# Side-chain replacements in a minibinder against RsfS

The target was the ribosomal silencing factor RsfS from Opitutae.

Target sequence: MKAKAPKKTSAVRKAKAPARVAAPADKPTEKLIKLIVQALDSKKAEDLRVLDVSKLSSITDYLVLATGTSEPHLRALRIELERVLDDQQARILAVDTTKGSGWTVVDAFEVMVHLFTPENRDKYRMELLWRDAVALPLAKILK

Starting binder sequence: MEEKYKIARRYIRKLIRFLRSPNPPIEKGEALLKEGEELAKKYGFKIKSFSLYPLVKRKLKQSQ

Backbone model:
Amino acid sequence: MKAKAPKKTSAVRKAKAPARVAAPADKPTEKLIKLIVQALDSKKAEDLRVLDVSKLSSITDYLVLATGTSEPHLRALRIELERVLDDQQARILAVDTTKGSGWTVVDAFEVMVHLFTPENRDKYRMELLWRDAVALPLAKILK
Amino acid sequence: MEEKYKIARRYIRKLIRFLRSPNPPIEKGEALLKEGEELAKKYGFKIKSFSLYPLVKRKLKQSQ
């Protein structure tokens, strides 16, 4: 018989706060993250990371980081990502890509996706900037 | 939607473009850091909300 560990402290306290900040318990966002990760994984993205920044950032809730091996691979990742976002009717606020830059950013409002070549992944080391964020376990996302 | 979030997202894109630039003027980077601090104060954002802000700071340090 396992003990229940309720999350009622988060539900009670957060119900008093204004709902204008993106809610970290939004189930549609969790579904969207899973679909994003599955899309990138299906196109063989490397070094996938999902960071919950909702307690640190006022602007977005999740960062998704992924590595593609080449510019054509980054393009394939971006195209599949956009397909999944469109299928879910997600808000795509911006797609920031520059040919040859090795760095694409897709702003999907509550989720920002960063696609890097390996050189840029190592150069920017964005996950170190967000070391205080909660990293979501990919094994639970991909199952 | 709040105008402040559109302004913040536009600022983040400025940070990205600066970081992509191979030889950005140091003055532009310094102005971007100052702009980020001003936006944070004006709208009550944490400077950490601008995840790329520390990268610009590092790039300026390396350019000197």

All structures and binding effects described here were predicted by computation, not measured in a laboratory.

## R13→Q, R20→Q and K48→F

The first variant changed three positively charged binder residues. In helix 1, R13 grazed target A94 and D96, while R20 formed a salt bridge with D96 and hydrogen bonds to T98 and the backbones of D96 and W103. K48, in a loop, paired with target D132.

The combination was predicted to be tolerated, without gain, and the starting design remained the running best. Q20 kept the bonds to T98 and W103, and F48 leaned against target W130. That new contact may have offset the loss of both salt bridges.

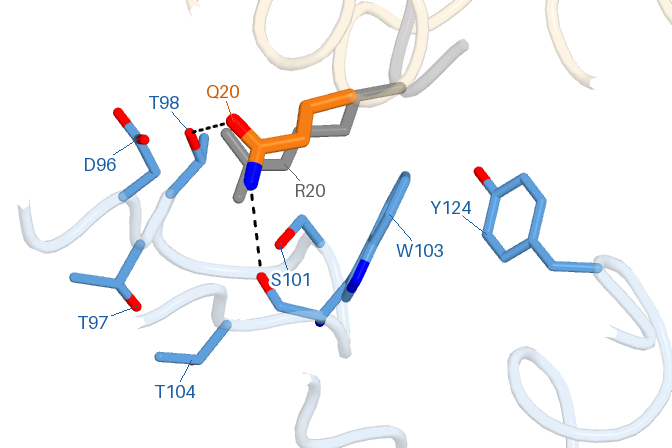
R20→Q near target D96, T98 and W103, with the old side chain gray, the new one orange and target residues blue. Here and below, any dashes link polar atoms that lie close in one sampled model; only those that persist from model to model count as bonds in the text.

## L55→Y

Binder L55, in helix 3, rested against target Y124 and L129. With tyrosine there, predicted affinity was lower, and leucine was kept. Y55 held both contacts and added a hydrogen bond to the Y124 backbone, but binder K46 and R58 lost their bonds to the target backbone. The larger ring may have shifted this part of the binder.

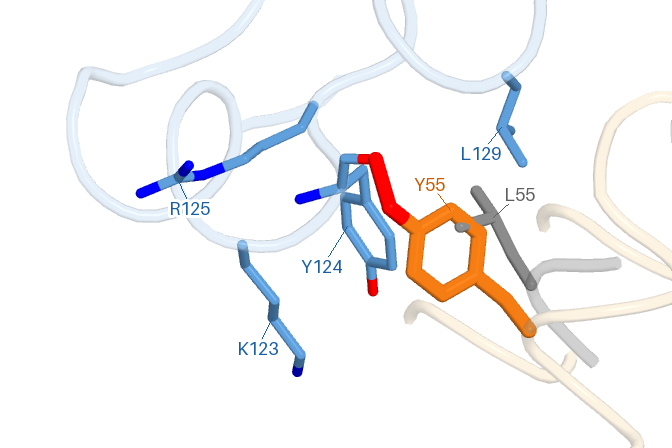
L55→Y beside target K123, Y124 and L129.

## R20→K

Binder R20, the partner of target D96, was next replaced on its own. The modelled interaction was essentially unchanged, so the running best stood. Lysine preserved the salt bridge and backbone hydrogen bonds, giving up the bond to target T98 while settling against W103. Either long, positive side chain appeared to suit the site.

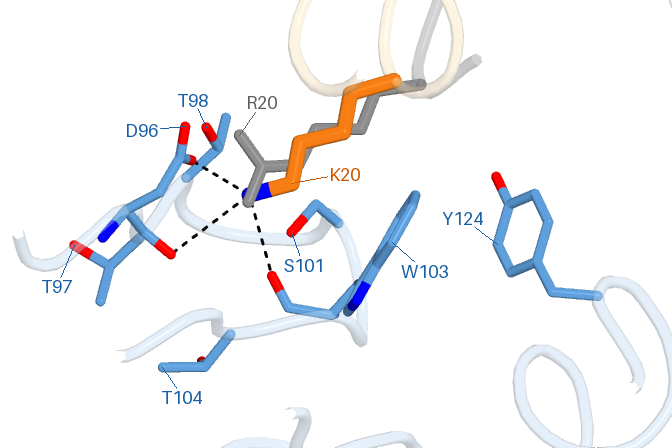
R20→K among target D96, T98, S101 and W103.

## R9→S

Binder R9, in helix 1, lay among target I59, L93, F109 and M112, hydrogen-bonded to the backbones of I59 and F109, and formed a salt bridge with D107. Serine was predicted to weaken binding and was not adopted. It retained only contact with L93 and a hydrogen bond to D107, and was probably too short to span the pocket.

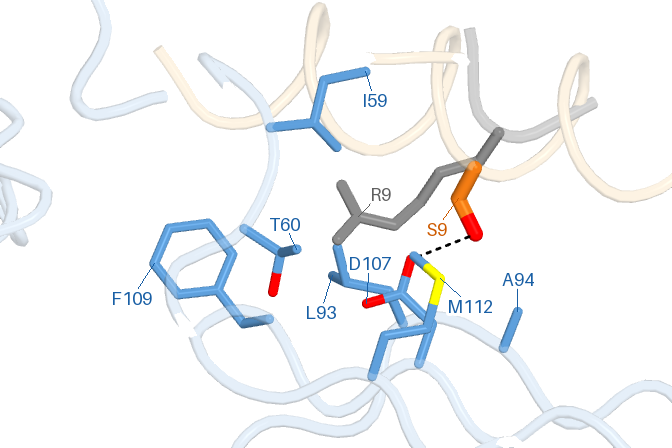
R9→S surrounded by target I59, L93, D107, F109 and M112.

## S49→D

In a binder loop, S49 touched target I59 and hydrogen-bonded to the backbone of target S58. Aspartate was predicted to be advantageous, and this variant became the running best. D49 kept both interactions and added a bond to the S58 side chain, while binder R17 gained a salt bridge with target D96. A carboxylate accepts hydrogen bonds well, which plausibly suited the serine-bearing target loop.

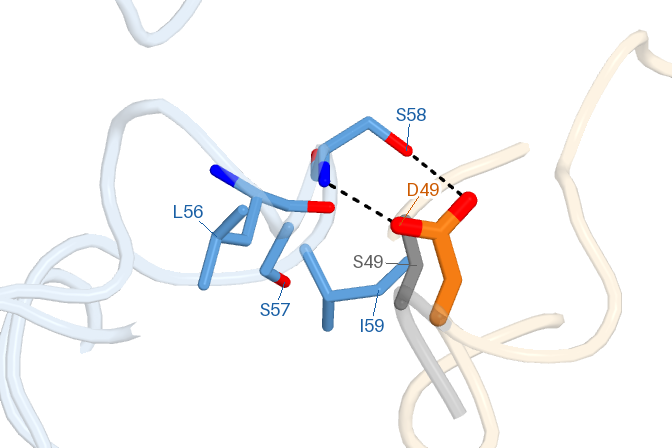
S49→D against the target loop from L56 to I59.

## R13→P, L19→M and F45→L

In the running best, binder R13 contacted target A94 and D96. L19, also in helix 1, lay against target W103 and Y124, and the loop residue F45 touched target I59.

Replacing all three was predicted to be severely damaging, and the variant was discarded. It could not be placed reliably on the target, so its contacts were unknown. Proline disrupts backbone hydrogen bonding within a helix, making P13 a suspect, but no replacement was tested alone.

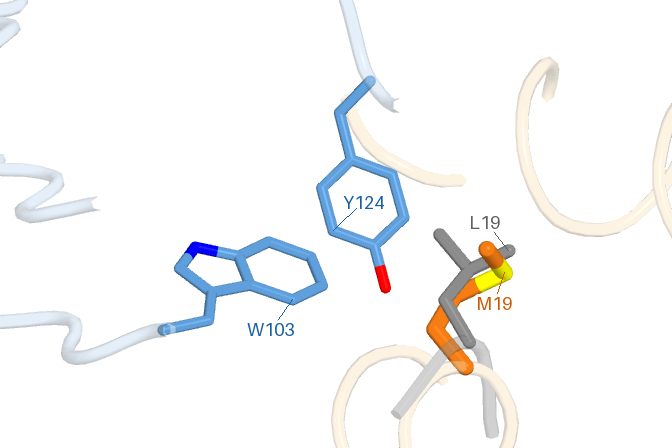
L19→M with target W103 and Y124.

## R20→K, S21→K and S51→G

Binder R20 still paired with target D96. Of the two loop serines, S21 had no persistent partner, whereas S51 touched and hydrogen-bonded to target W130.

This variant was expected to be a stronger binder, and all three replacements were carried forward. K20 maintained the salt bridge and bonded to target T98, K21 made no lasting contact, and G51 only brushed target L129 and W130. Nearby, binder D49 gained a backbone hydrogen bond to target S57, and P54 met L129. Glycine may have let the loop settle closer. R20→K alone had been neutral earlier, but the gain could not be assigned to any one replacement.

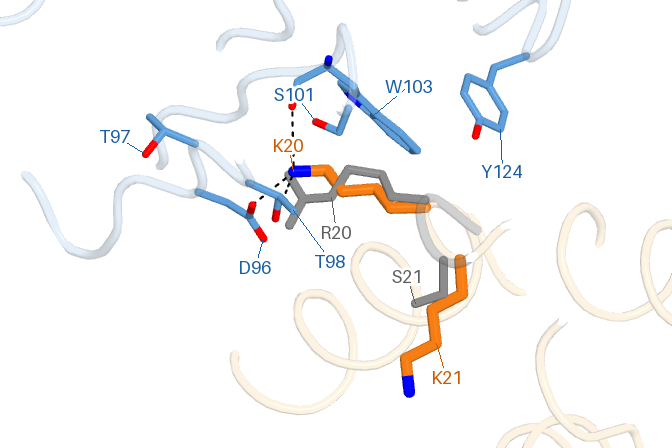
R20→K and S21→K, with target D96, T98, S101 and W103.

## R9→H

Binder R9 occupied the pocket lined by target I59, L93, F109 and M112 and was salt-bridged to D107. With histidine, the modelled interaction got stronger, giving a new running best.

H9 preserved the hydrophobic contacts and both bonds to the target backbone, and exchanged the salt bridge for a hydrogen bond to D107. Binder Y5 and I12 gained contact with target F109 and M112, respectively, although helix 3 lost some packing. Taken with the serine result, this suggested that filling the pocket and bonding to its polar groups mattered more than a full positive charge.

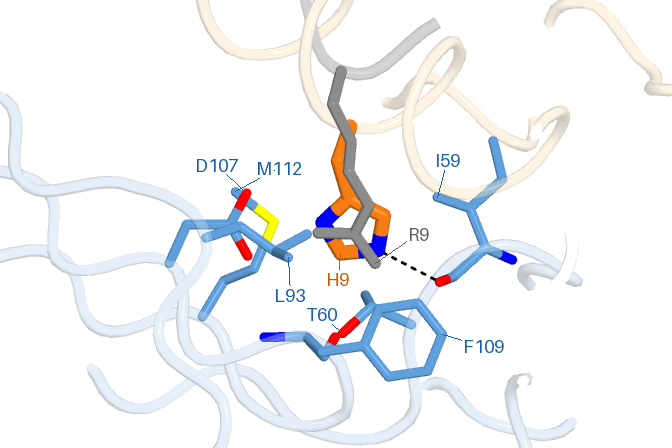
R9→H among target I59, L93, D107, F109 and M112.

## M1→R

The binder's N-terminal M1 lay against target L93 and F109. Arginine lowered the predicted affinity, so methionine stayed. R1 found no stable partner, probably because a charged side chain was a poor match for that hydrophobic patch.

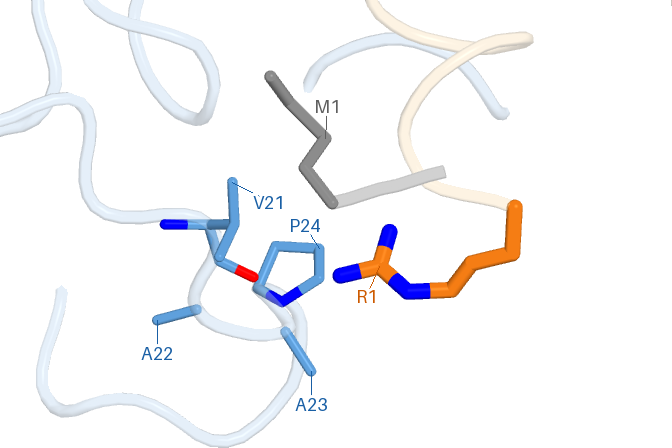
M1→R, with the earlier binder superimposed on the variant's pose and target V21 to P24 drawn.

## I12→H

Binder I12, in helix 1, touched target I59 and M112. The histidine variant was expected to bind more weakly and was set aside. H12 reached only M112, binder H9 lost its bond to the target F109 backbone, and D49 lost contact with I59. A polar ring seemed to fit this hydrophobic spot poorly and to unsettle its neighbours.

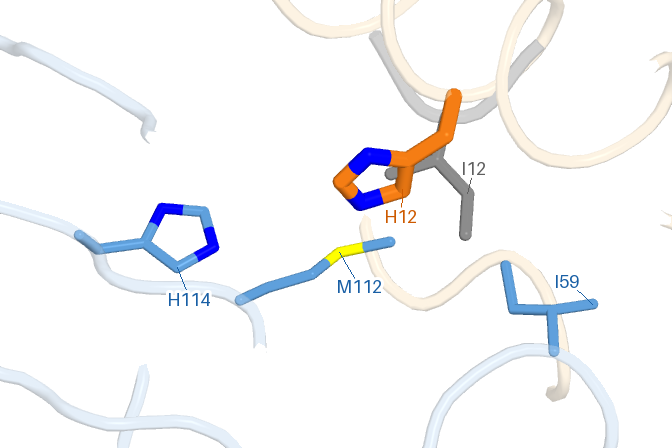
I12→H near target I59, M112 and H114.

## L52→V

In helix 3, binder L52 contacted target M126 and L129. Valine was predicted to strengthen binding and entered the running best. V52 touched only M126, but binder L55 regained the contact with target Y124 that had disappeared with R9→H. The shorter side chain may have allowed the helix to seat better.

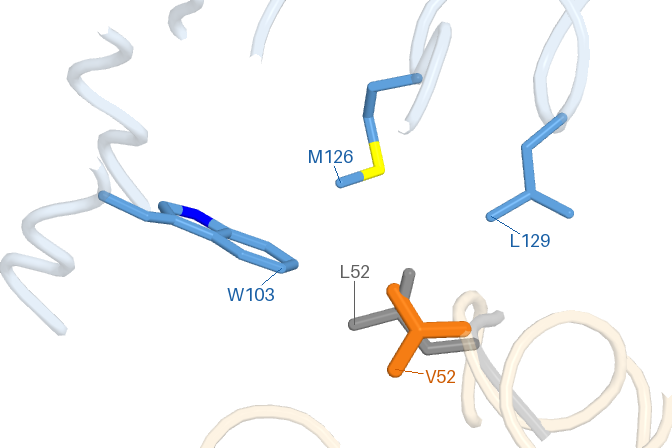
L52→V beside target W103, M126 and L129.

## E2→P

Binder E2, at the start of helix 1, formed a salt bridge with target R91. Proline was predicted to be tolerated but offered no advantage, and E2 was retained. P2 had no regular partner, while binder M1 came to rest on target R91 and F109. The salt bridge appeared dispensable, and proline is generally easy to accommodate at the beginning of a helix.

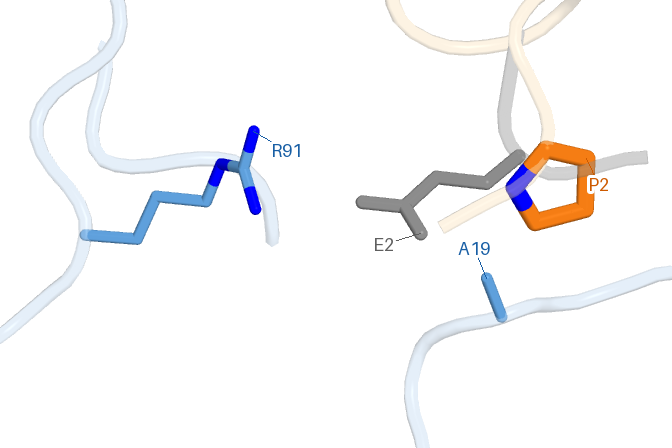
E2→P with target A19 and R91.

## K6→Q, A8→I and H9→G

These replacements all fell in binder helix 1. K6 sat near the like charge of target R91, A8 touched target I59, and H9 filled the pocket beside target D107.

Predicted affinity fell sharply, and the running best was unchanged. No trustworthy binding geometry emerged. Glycine would have emptied the pocket, and isoleucine might have crowded I59, outweighing any relief of charge repulsion, but these effects could not be separated.

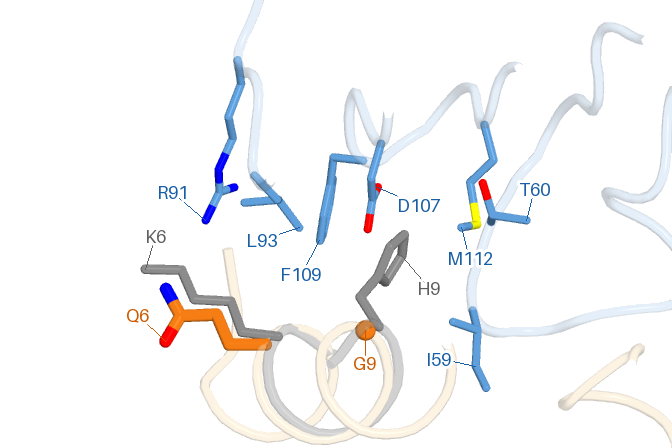
H9→G and K6→Q, with the variant superimposed on the earlier pose near target I59, R91, D107 and F109.

## I16→F

Binder I16, in helix 1, sat against the target strand residues W103 and V105. The modelled interaction got weaker with phenylalanine, which was not kept. F16 extended its reach to target M112 and H114, yet binder L55 lost contact with target Y124. The ring probably took up more room than the site offered, so touching more residues did not mean fitting better.

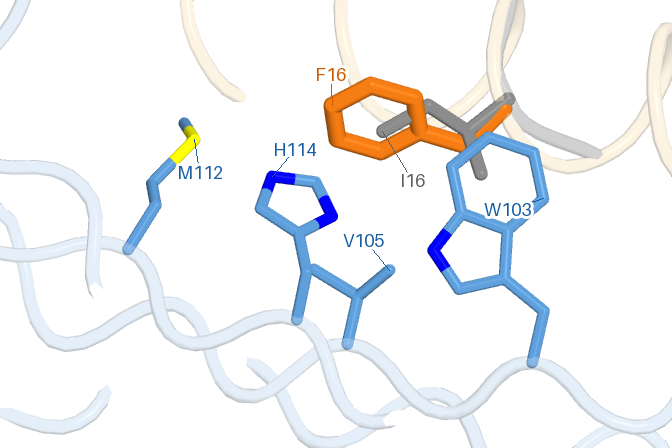
I16→F near target W103, V105, M112 and H114, with the earlier binder superimposed on the variant's pose.

## A8→G

The methyl group of binder A8 rested on target I59. Removing it was predicted to be damaging, and alanine remained. G8 hardly reached I59, and nothing was gained elsewhere. Both the lost packing and glycine's low helix propensity may have contributed.

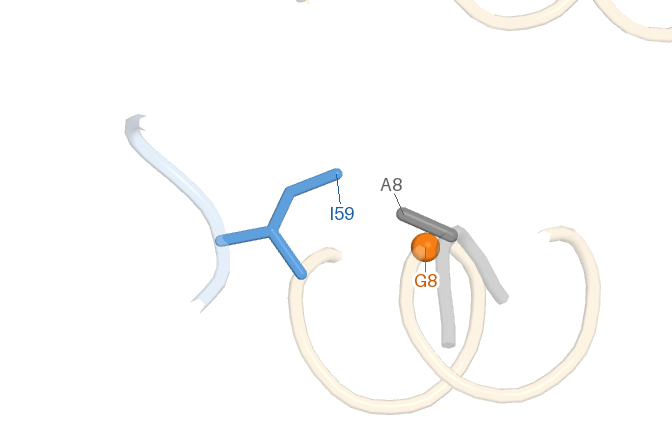
A8→G next to target I59.

## I16→Y

Binder I16, against target W103 and V105, was next replaced with tyrosine. This variant was expected to be a much weaker binder and was dropped. Y16 kept those contacts and hydrogen-bonded to target H114, but binder L55 again parted from target Y124. Tyrosine likely added the cost of burying a hydroxyl group to the crowding inferred for phenylalanine, a cost the new bond did not repay.

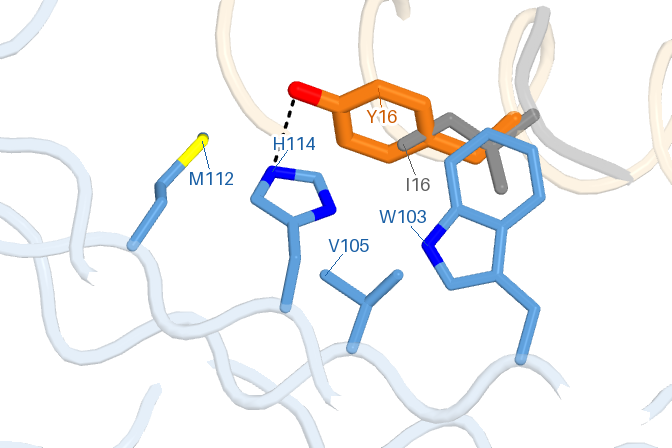
I16→Y among target W103, V105, M112 and H114.

## Y5→S, K48→V and G51→W

Binder Y5, in helix 1, lay against target F109. In the loop, K48 skimmed target L56 and W130, and G51 lightly touched target L129 and W130.

Together the replacements were predicted to weaken binding, and none was carried forward. S5 still touched F109, V48 had no consistent partner, and W51 reached target T60, L63, M112, M126 and W130. However, binder D49 lost its backbone bond to target S57, and V52 left M126. Tryptophan may have pushed the loop out of position, though its effect was not isolated.

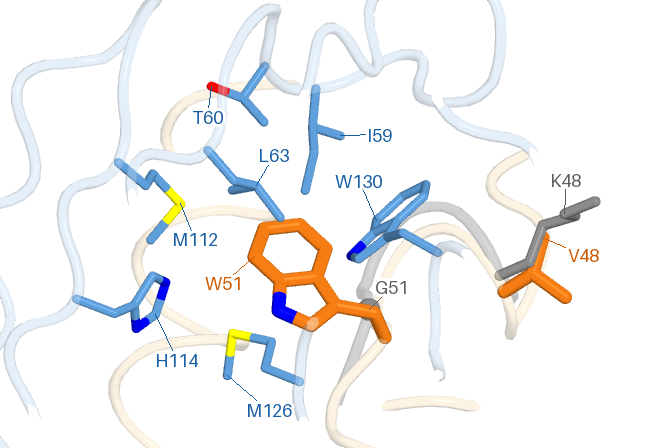
G51→W and K48→V near target T60, L63, M112, M126 and W130.

## H9→Y, D49→L and P54→T

Binder H9 bonded to target D107 and the backbones of I59 and F109. D49 bonded to target S57 and S58, and P54, in helix 3, touched target L129.

The triple replacement was predicted to be highly damaging, leaving the running best in place. The modelled pose was too uncertain for its contacts to be read. Leucine could not supply aspartate's side-chain hydrogen bonds, and tyrosine may have overfilled the pocket, but the individual contributions remained unknown.

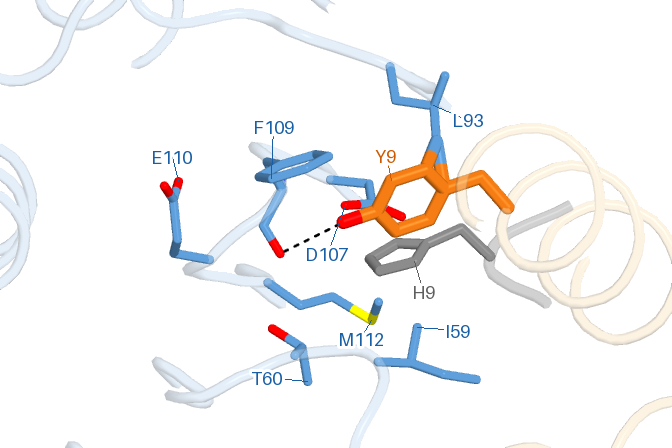
H9→Y with target I59, L93, D107, F109 and M112.

## The final design

The best design overall carried R9→H, R20→K, S21→K, S49→D, S51→G and L52→V. Its predicted affinity was far higher than that of the starting binder, and its interface was modelled with confidence.

Final binder sequence: MEEKYKIAHRYIRKLIRFLKKPNPPIEKGEALLKEGEELAKKYGFKIKDFGVYPLVKRKLKQSQ

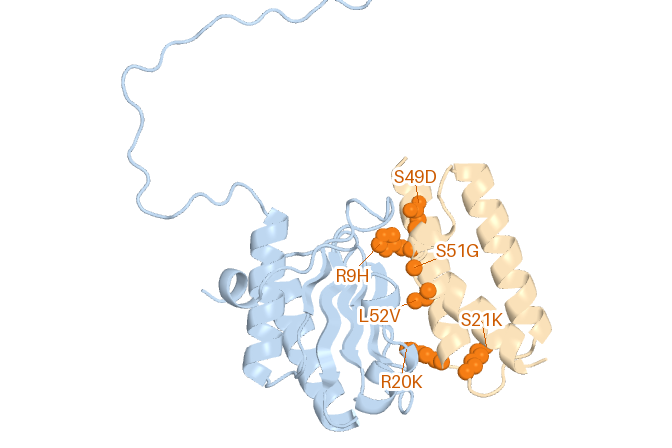
The final complex, with the target pale blue, the binder pale orange and side chains that differ from the start as orange spheres.

## What the predictions favored for RsfS

Helix 1 carried much of the interface. At binder position 9, the predictions favored histidine, which filled the pocket among target I59, L93, F109 and M112 while bonding to D107 and the backbone. Around it they favored nonpolar side chains of modest size: alanine at 8 and isoleucine at 12 against target I59, and isoleucine at 16 against W103 and V105. Methionine was preferred to arginine at position 1. Either lysine or arginine served at 20, opposite target D96.

The binder loop and helix 3 supplied the other main contacts. Aspartate was favored at 49 for hydrogen bonding to the target's S57–S58 loop, with valine at 52 against target M126 and leucine at 55 against Y124. Glycine at 51 was compatible with this arrangement, although it was never tested alone.

The predictions argued against aromatic rings at binder positions 16 and 55, a polar ring at 12, and shrinking 8 to glycine or 9 to serine. Throughout, they favored a close fit that preserved neighbouring contacts over larger side chains that merely reached more of the target.